A binder to this acyl carrier protein from Planctomycetota must fit a largely helical surface on which acidic and basic side chains lie among leucines, a histidine and a tyrosine. The chemical problem is to cover the nonpolar groups without stripping water from charges that are left with no partner.

Target sequence: MDNPSQLANLEAAESKIIEYLKKIVGGAPRPDDSLAVLGVDSVAMAELTFELEKQFSIQIDDDILDVDTIRELTHYVLSRQKQ

Starting binder, a 120-residue nanobody: QVQLQESGGGLVQAGGSLRLSCAASGSVIAVMEAGWYRQAPGKQRELVAHSIIGVISEYADSVKGRFTISRDNAKNTVYLQMNSLKPEDTAVYYCNAEALQRRRGSQDYWGQGTQVTVSS

The two are predicted to dock like this:
Amino acid sequence: MDNPSQLANLEAAESKIIEYLKKIVGGAPRPDDSLAVLGVDSVAMAELTFELEKQFSIQIDDDILDVDTIRELTHYVLSRQKQ
Amino acid sequence: QVQLQESGGGLVQAGGSLRLSCAASGSVIAVMEAGWYRQAPGKQRELVAHSIIGVISEYADSVKGRFTISRDNAKNTVYLQMNSLKPEDTAVYYCNAEALQRRRGSQDYWGQGTQVTVSS
Repeated sequence: MDNPSQLANLEAAESKIIEYLKKIVGGAPRPDDSLAVLGVDSVAMAELTFELEKQFSIQIDDDILDVDTIRELTHYVLSRQKQ
Repeated sequence: QVQLQESGGGLVQAGGSLRLSCAASGSVIAVMEAGWYRQAPGKQRELVAHSIIGVISEYADSVKGRFTISRDNAKNTVYLQMNSLKPEDTAVYYCNAEALQRRRGSQDYWGQGTQVTVSS
């Protein structure tokens, strides 16, 4: 799928993910912040995963275990999204 | 363990079009920032087009209005549509991408390049 507007979709997805992370860990999460350093533990990750699957209509797989930063999470989410 | 493979280069007459593809393969989870560079004989490698998080695509002045960078995130592929080609566009075109990979995280990769030759 070739989508010329994927940059705009990236910004929207990243903002939404940051919004959810603020609810979970507080503060002001930024795209280059590590989820682990922000304090997203296994329970928080499970809650985040559930919300991401619902909000973006995706199925999360084991590749999420290799995601470190919010920016990486955003790209992972978009790579799993269908049109 | 990620490889970037460019394709779509070749010989074309001035005024013609080509579409370059850069497919990330191997242990890739997602392609992050990506861009196209080119190197003509006897010249330094130069940026052609770059896709940056938080901004729209960036283009060299010499290609604005003629070239378009795009991507397919599900296929981990980046494209360069090249229209109204000129002999000055003759170069080896390289893909550069940051890719998130299994077991090793995000790293920068370069393709080996694809030759574009524009005849007058």

All structures, and all judgments of whether a change helps, harms or preserves binding, are computed rather than measured. Numbering runs sequentially along each chain, without an antibody scheme. Changes are always in the binder, whose binding loops are CDR1, CDR2 and CDR3.

The first variant changes alanine 30 to proline in CDR1 and glycine 54 to serine in CDR2, and predicted target engagement is greatly reduced relative to the starting design. Ala30 originally rests against target His75 and Gly54 grazes target Glu11, but the variant cannot be placed reliably on the target. Either change could restrict its loop's backbone, and neither is kept.

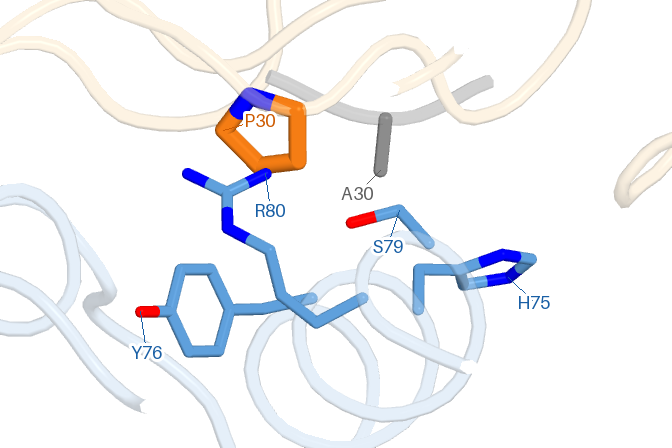
Alanine 30 to proline near target His75, Tyr76, Ser79 and Arg80, with the old side chain gray, the new one orange and target residues blue. In every panel, a dashed line is a polar contact in that particular model; the discussion ignores those that don't recur across predictions.

For glycine 54 to asparagine with serine 57 to isoleucine, both in CDR2, the likely result is no change in binding. Position 54 trades slight contact with target Glu11 for slight contact with Glu14, while Ile57 settles against target Leu7, which serine only brushed. The added nonpolar contact brings no net advantage, and the starting design stays.

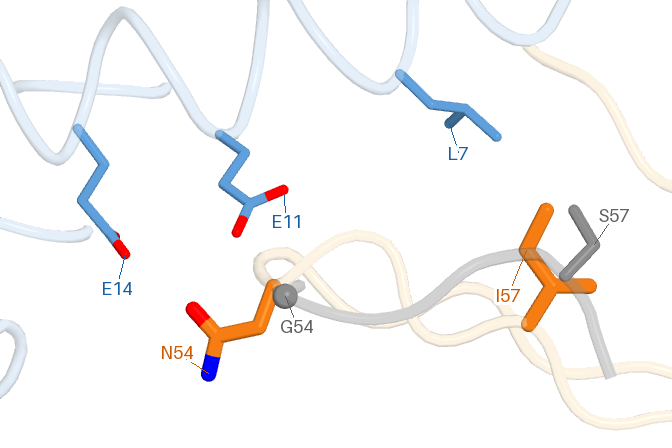
Glycine 54 to asparagine and serine 57 to isoleucine, with target Leu7, Glu11 and Glu14.

After changing isoleucine 52 to valine in CDR2 and arginine 104 to serine in CDR3, predicted affinity is higher. Position 52 moves from grazing target Leu7 to grazing Leu10 and His75, and position 104 has no stable contact before or after. The binder shifts, bringing Ile53 against target Leu78 and Ser79 and Ile56 against target Asp2. CDR1 gives up packing on target Asp66 and His75 and a backbone hydrogen bond to His75. The new seating may explain the gain, although neither change can be credited alone. This becomes the best design so far.

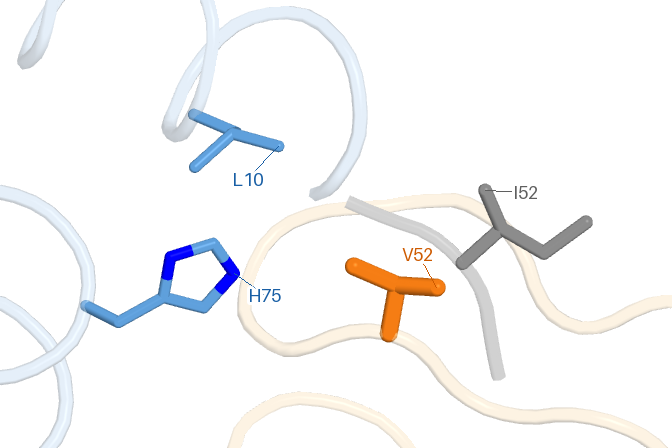
Isoleucine 52 to valine beside target Leu10 and His75, with the old binder overlaid on the new pose.

With glycine 54 to phenylalanine and, in CDR3, arginine 102 to glycine, the target is predicted to be bound far worse than by the best design so far. Gly54 had a backbone-to-backbone hydrogen bond with target Leu7, and Arg102 a salt bridge with target Asp63. The variant has no dependable bound arrangement and is dropped. Crowding by the ring and loss of the charge pair are both plausible causes.

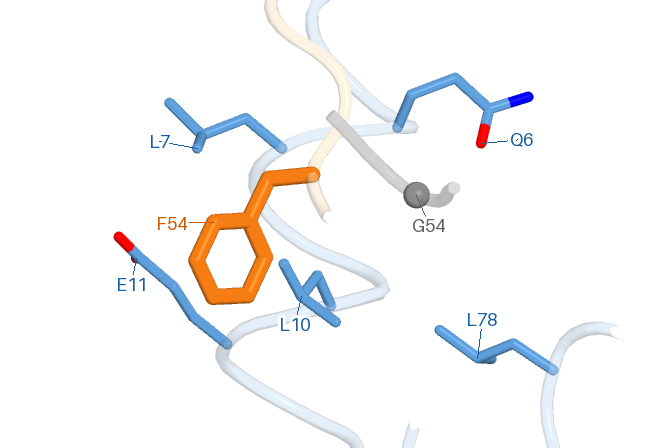
Glycine 54 to phenylalanine, overlaid on the earlier pose near target Leu7, Leu10 and Glu11.

When the changes are alanine 30 to serine and, in CDR2, isoleucine 53 to valine, binding is expected to decrease sharply. Ala30 lightly touches target Ser79, and serine also brushes His75. Ile53 lies against target His75, Leu78 and Ser79, whereas the shorter valine meets Leu10 and His75. A poorly paired hydroxyl or the altered packing could be responsible, and the pair is discarded.

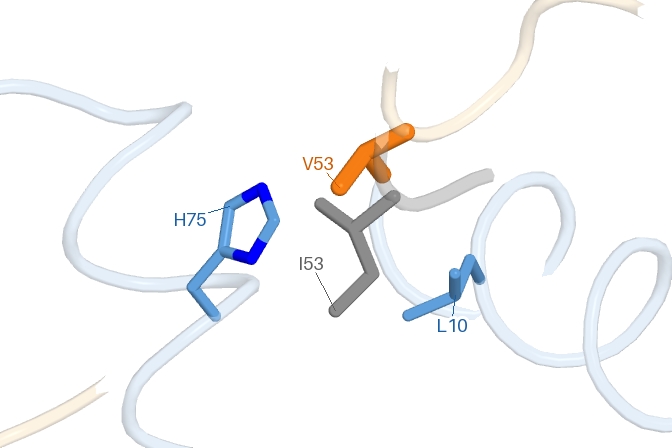
Isoleucine 53 to valine beside target Leu10 and His75, with the old binder overlaid on the new pose.

Changing isoleucine 29 to valine in CDR1 together with arginine 102 to lysine weakens the modelled interaction. Val29 preserves the packing on target Asp63 and Tyr76 and the backbone hydrogen bond to target Arg80. Lys102, however, loses the salt bridge and only skims target Asp63 and Asp66. This suggests that arginine's reach and broad charged group matter, though the valine may contribute. Neither change is kept.

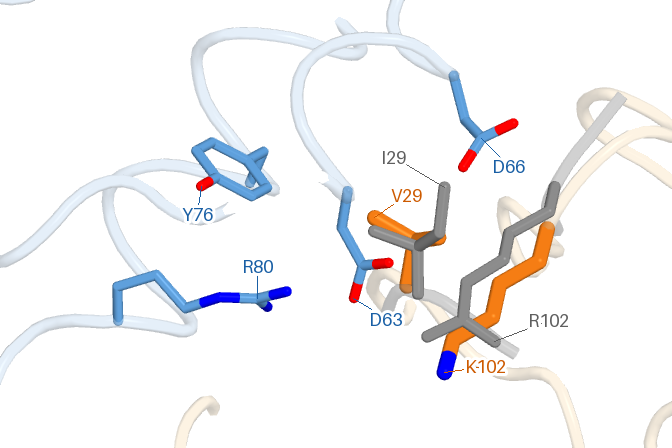
Isoleucine 29 to valine and arginine 102 to lysine, with target Asp63, Asp66, Tyr76 and Arg80.

With isoleucine 53 to threonine and serine 57 to alanine, predicted engagement is comparable to the best design so far. The binder shifts, position 53 leaves target His75, Leu78 and Ser79 for Arg71, and position 57 loses its faint contact with target Asp2. New contacts from Ile29 and the Arg103 backbone to target Asp66 may offset lost CDR2 packing. The variant is not adopted.

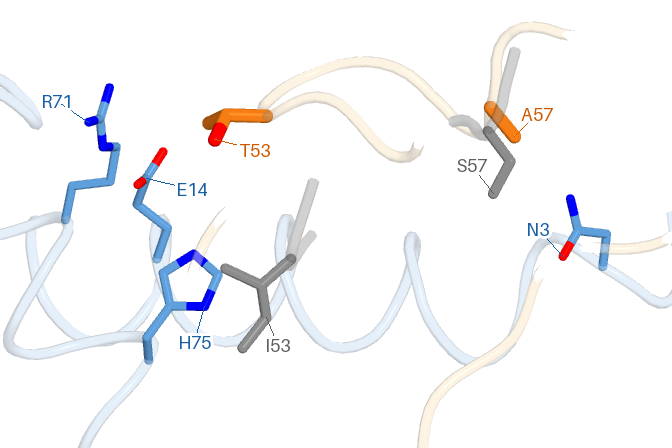
Isoleucine 53 to threonine and serine 57 to alanine, with target Asn3, Glu14, Arg71 and His75 and the old binder overlaid on the new pose.

For isoleucine 53 to valine alone, the prediction is essentially unchanged binding. Valine again meets target Leu10 and His75, and as the binder shifts, CDR1 recovers its contacts with target Asp66 and His75. The earlier large loss therefore points to serine at position 30, by itself or in combination with valine. Ile53 is retained.

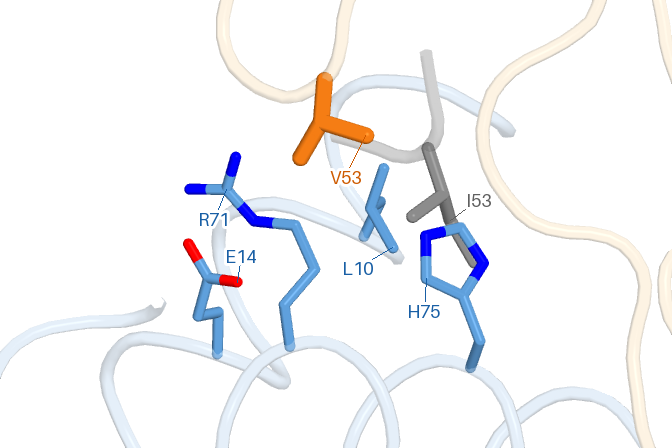
Isoleucine 53 to valine among target Leu10, Glu14, Arg71 and His75, with the old binder overlaid on the new pose.

After valine 52 to proline, computed affinity is about the same. Proline loses the light contacts with target Leu10 and His75, and the binder moves so that CDR2 releases target Leu10, Leu78 and Ser79 while CDR1 regains Asp66 and His75. The two loops appear to compensate for one another. Val52 stays.

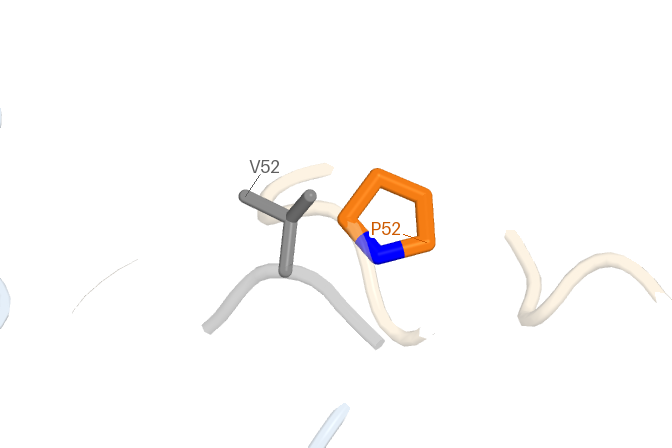
Valine 52 to proline, with the old binder overlaid on the new pose and no target residue close enough to draw.

Following serine 57 to proline, the target is predicted to be bound better than by the best design so far. Serine grazed target Asp2, proline makes no lasting contact, and neighbouring Ile56 also leaves Asp2. The contacts do not explain the gain, although proline may steady the end of CDR2. The change is carried forward.

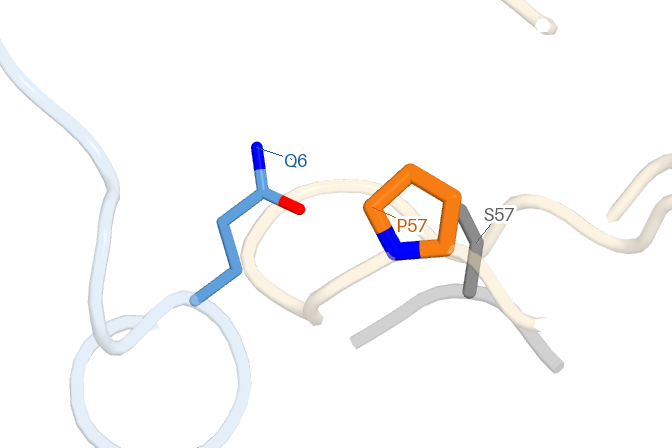
Serine 57 to proline, with target Gln6.

With isoleucine 53 to leucine and, in CDR3, serine 106 to threonine, binding is expected to decrease. In a shifted pose, Leu53 keeps target His75 but exchanges Leu78 and Ser79 for Leu10, which binder Val55 no longer covers. Thr106 retains serine's hydrogen bond to target Glu72. Valine at 53 made a similar exchange without penalty, so these contacts leave the loss unexplained. Both changes are dropped.

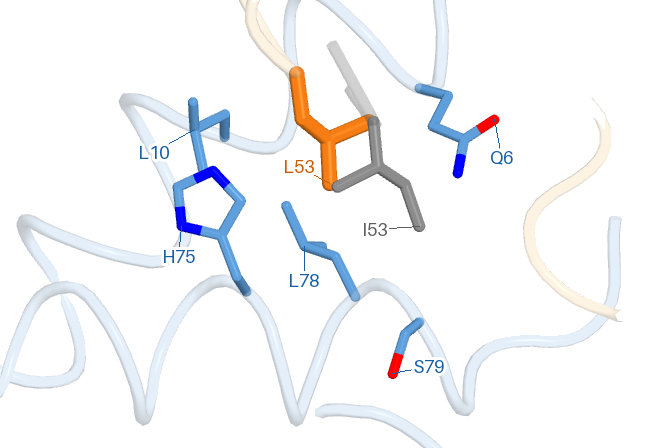
Isoleucine 53 to leucine among target Leu10, His75, Leu78 and Ser79.

Changing serine 106 to arginine greatly weakens the predicted interaction. The hydrogen bond to target Glu72 gives way to a salt bridge and packing with the same residue, which looks favorable on contacts alone. The cost of dehydrating and confining a long charged side chain may outweigh that pairing. Ser106 remains.

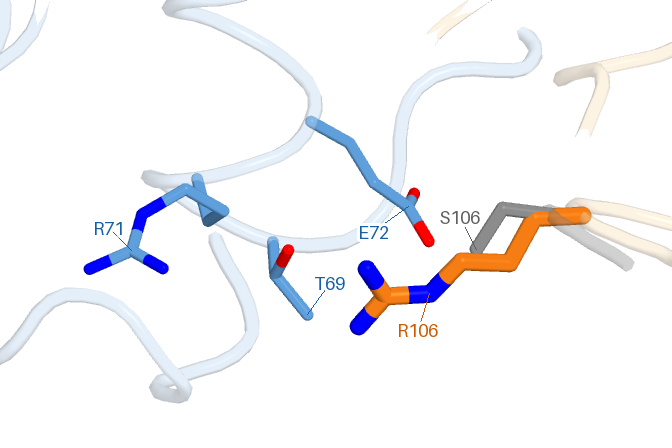
Serine 106 to arginine, with target Thr69, Arg71 and Glu72.

For isoleucine 53 to methionine, modelled engagement is comparable to the best design so far. Methionine covers the same target His75, Leu78 and Ser79, presumably because its flexible nonpolar chain adapts to the space that isoleucine fills. The change is not adopted.

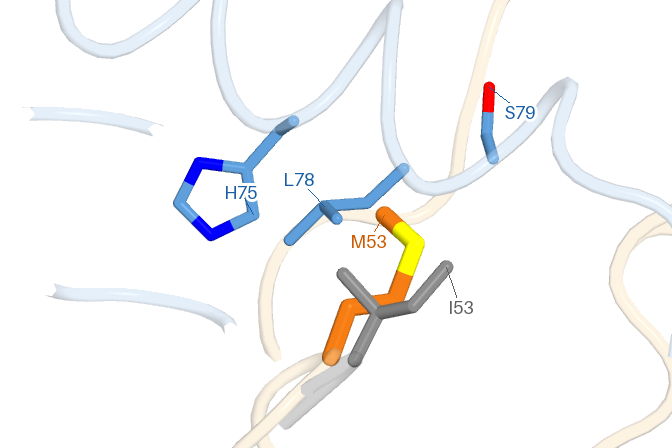
Isoleucine 53 to methionine, with target His75, Leu78 and Ser79.

For valine 55 to methionine in CDR2 with leucine 100 to asparagine in CDR3, the likely result is much worse binding. Met55 rests on target Leu10 as valine did. Leu100 lay against target Glu72, but asparagine only brushes Val67 and Glu72, and binder Met32 also loses its hold on Glu72. Lost nonpolar cover over the glutamate's carbon chain is a plausible cause, though the changes are not separated. Neither is kept.

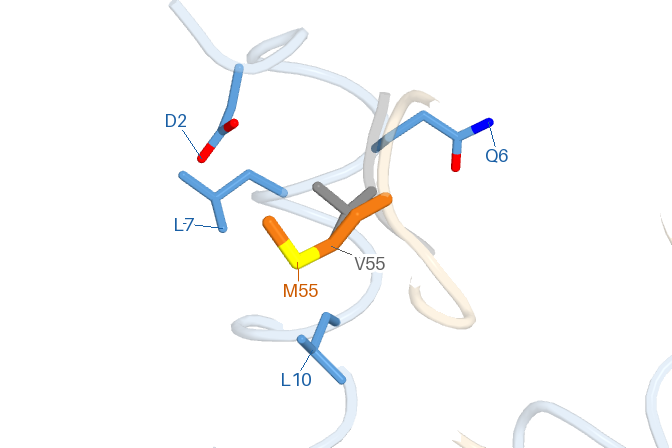
Valine 55 to methionine, with target Asp2, Gln6, Leu7 and Leu10.

After alanine 99 to leucine and glutamine 107 to arginine, both in CDR3, predicted affinity is higher. Neither position touches the target consistently before or after, so direct contacts offer no explanation. Support for the loop's shape or longer-range attraction to the acidic target may contribute. Both changes are carried forward.

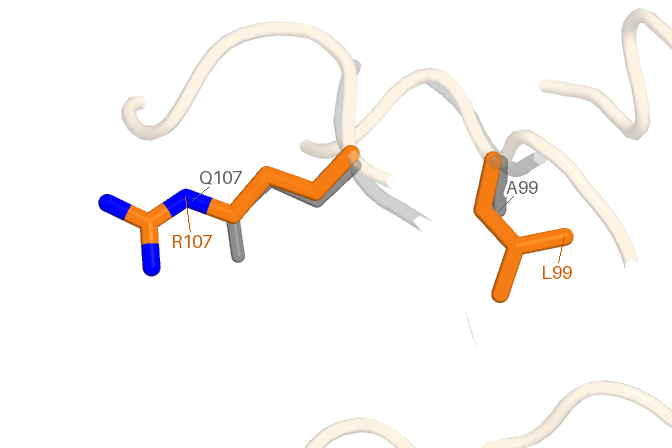
Alanine 99 to leucine and glutamine 107 to arginine, with no target residue close enough to draw.

Following isoleucine 53 to tyrosine, the target is predicted to be bound far worse. Position 53 leaves target Leu78 to pack against Glu14 and hydrogen bond with it. The binder shifts, losing the backbone hydrogen bonds of Ile29 to target Arg80 and Gly54 to target Leu10, along with Val55's packing on Leu10. The ring is probably too bulky for the earlier seating, and the change is rejected.

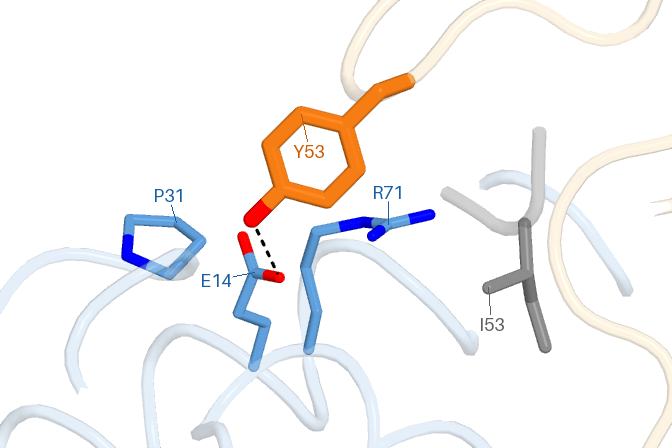
Isoleucine 53 to tyrosine, with target Glu14, Pro31 and Arg71 and the old binder overlaid on the new pose.

The best design overall combines isoleucine 52 to valine, serine 57 to proline, alanine 99 to leucine, arginine 104 to serine and glutamine 107 to arginine. Its interface is confidently modelled, and its predicted binding is far better than that of the starting design.

Final sequence: QVQLQESGGGLVQAGGSLRLSCAASGSVIAVMEAGWYRQAPGKQRELVAHSVIGVIPEYADSVKGRFTISRDNAKNTVYLQMNSLKPEDTAVYYCNAELLQRRSGSRDYWGQGTQVTVSS

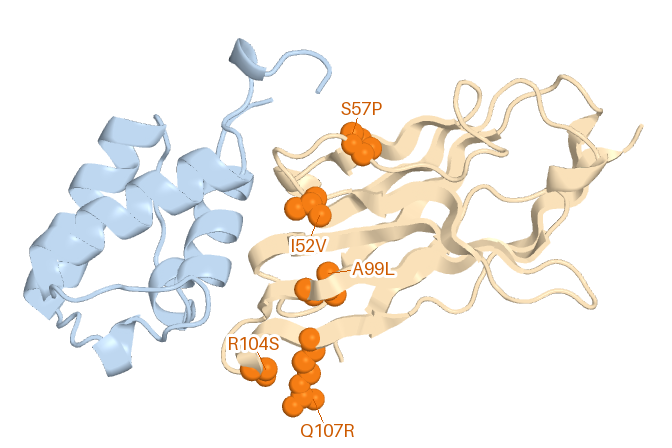
The whole final complex, with the target pale blue, the binder pale orange and side chains that differ from the start as orange spheres.

The predictions favor a binder that pairs this target's charges and packs nonpolar side chains beside them. Binder Arg102 forms a salt bridge with target Asp63, binder Glu33 and Glu98 pair with target Arg71, and the small Ser106 hydrogen bonds to target Glu72. Around them, Ile29 covers target Asp63 and Tyr76, Met32 covers target Arg71, Glu72 and His75, and Leu100 lies on Glu72. In CDR2, the Gly54 backbone and Val55 hold target Leu10, while Ile53 meets target Leu78 and framework Asn73 meets target Ser79. Position 53 accepts valine or methionine about as well as isoleucine.

The predictions disfavor tyrosine at 53 and arginine at 106, despite the new polar contacts that each makes. Paired changes argue less directly for keeping alanine at 30, leucine at 100 and arginine at 102, and for avoiding leucine at 53 and an aromatic ring at 54. All the predicted gains come from positions with little or no direct contact, which favors preserving the contact residues and varying the loop positions around them.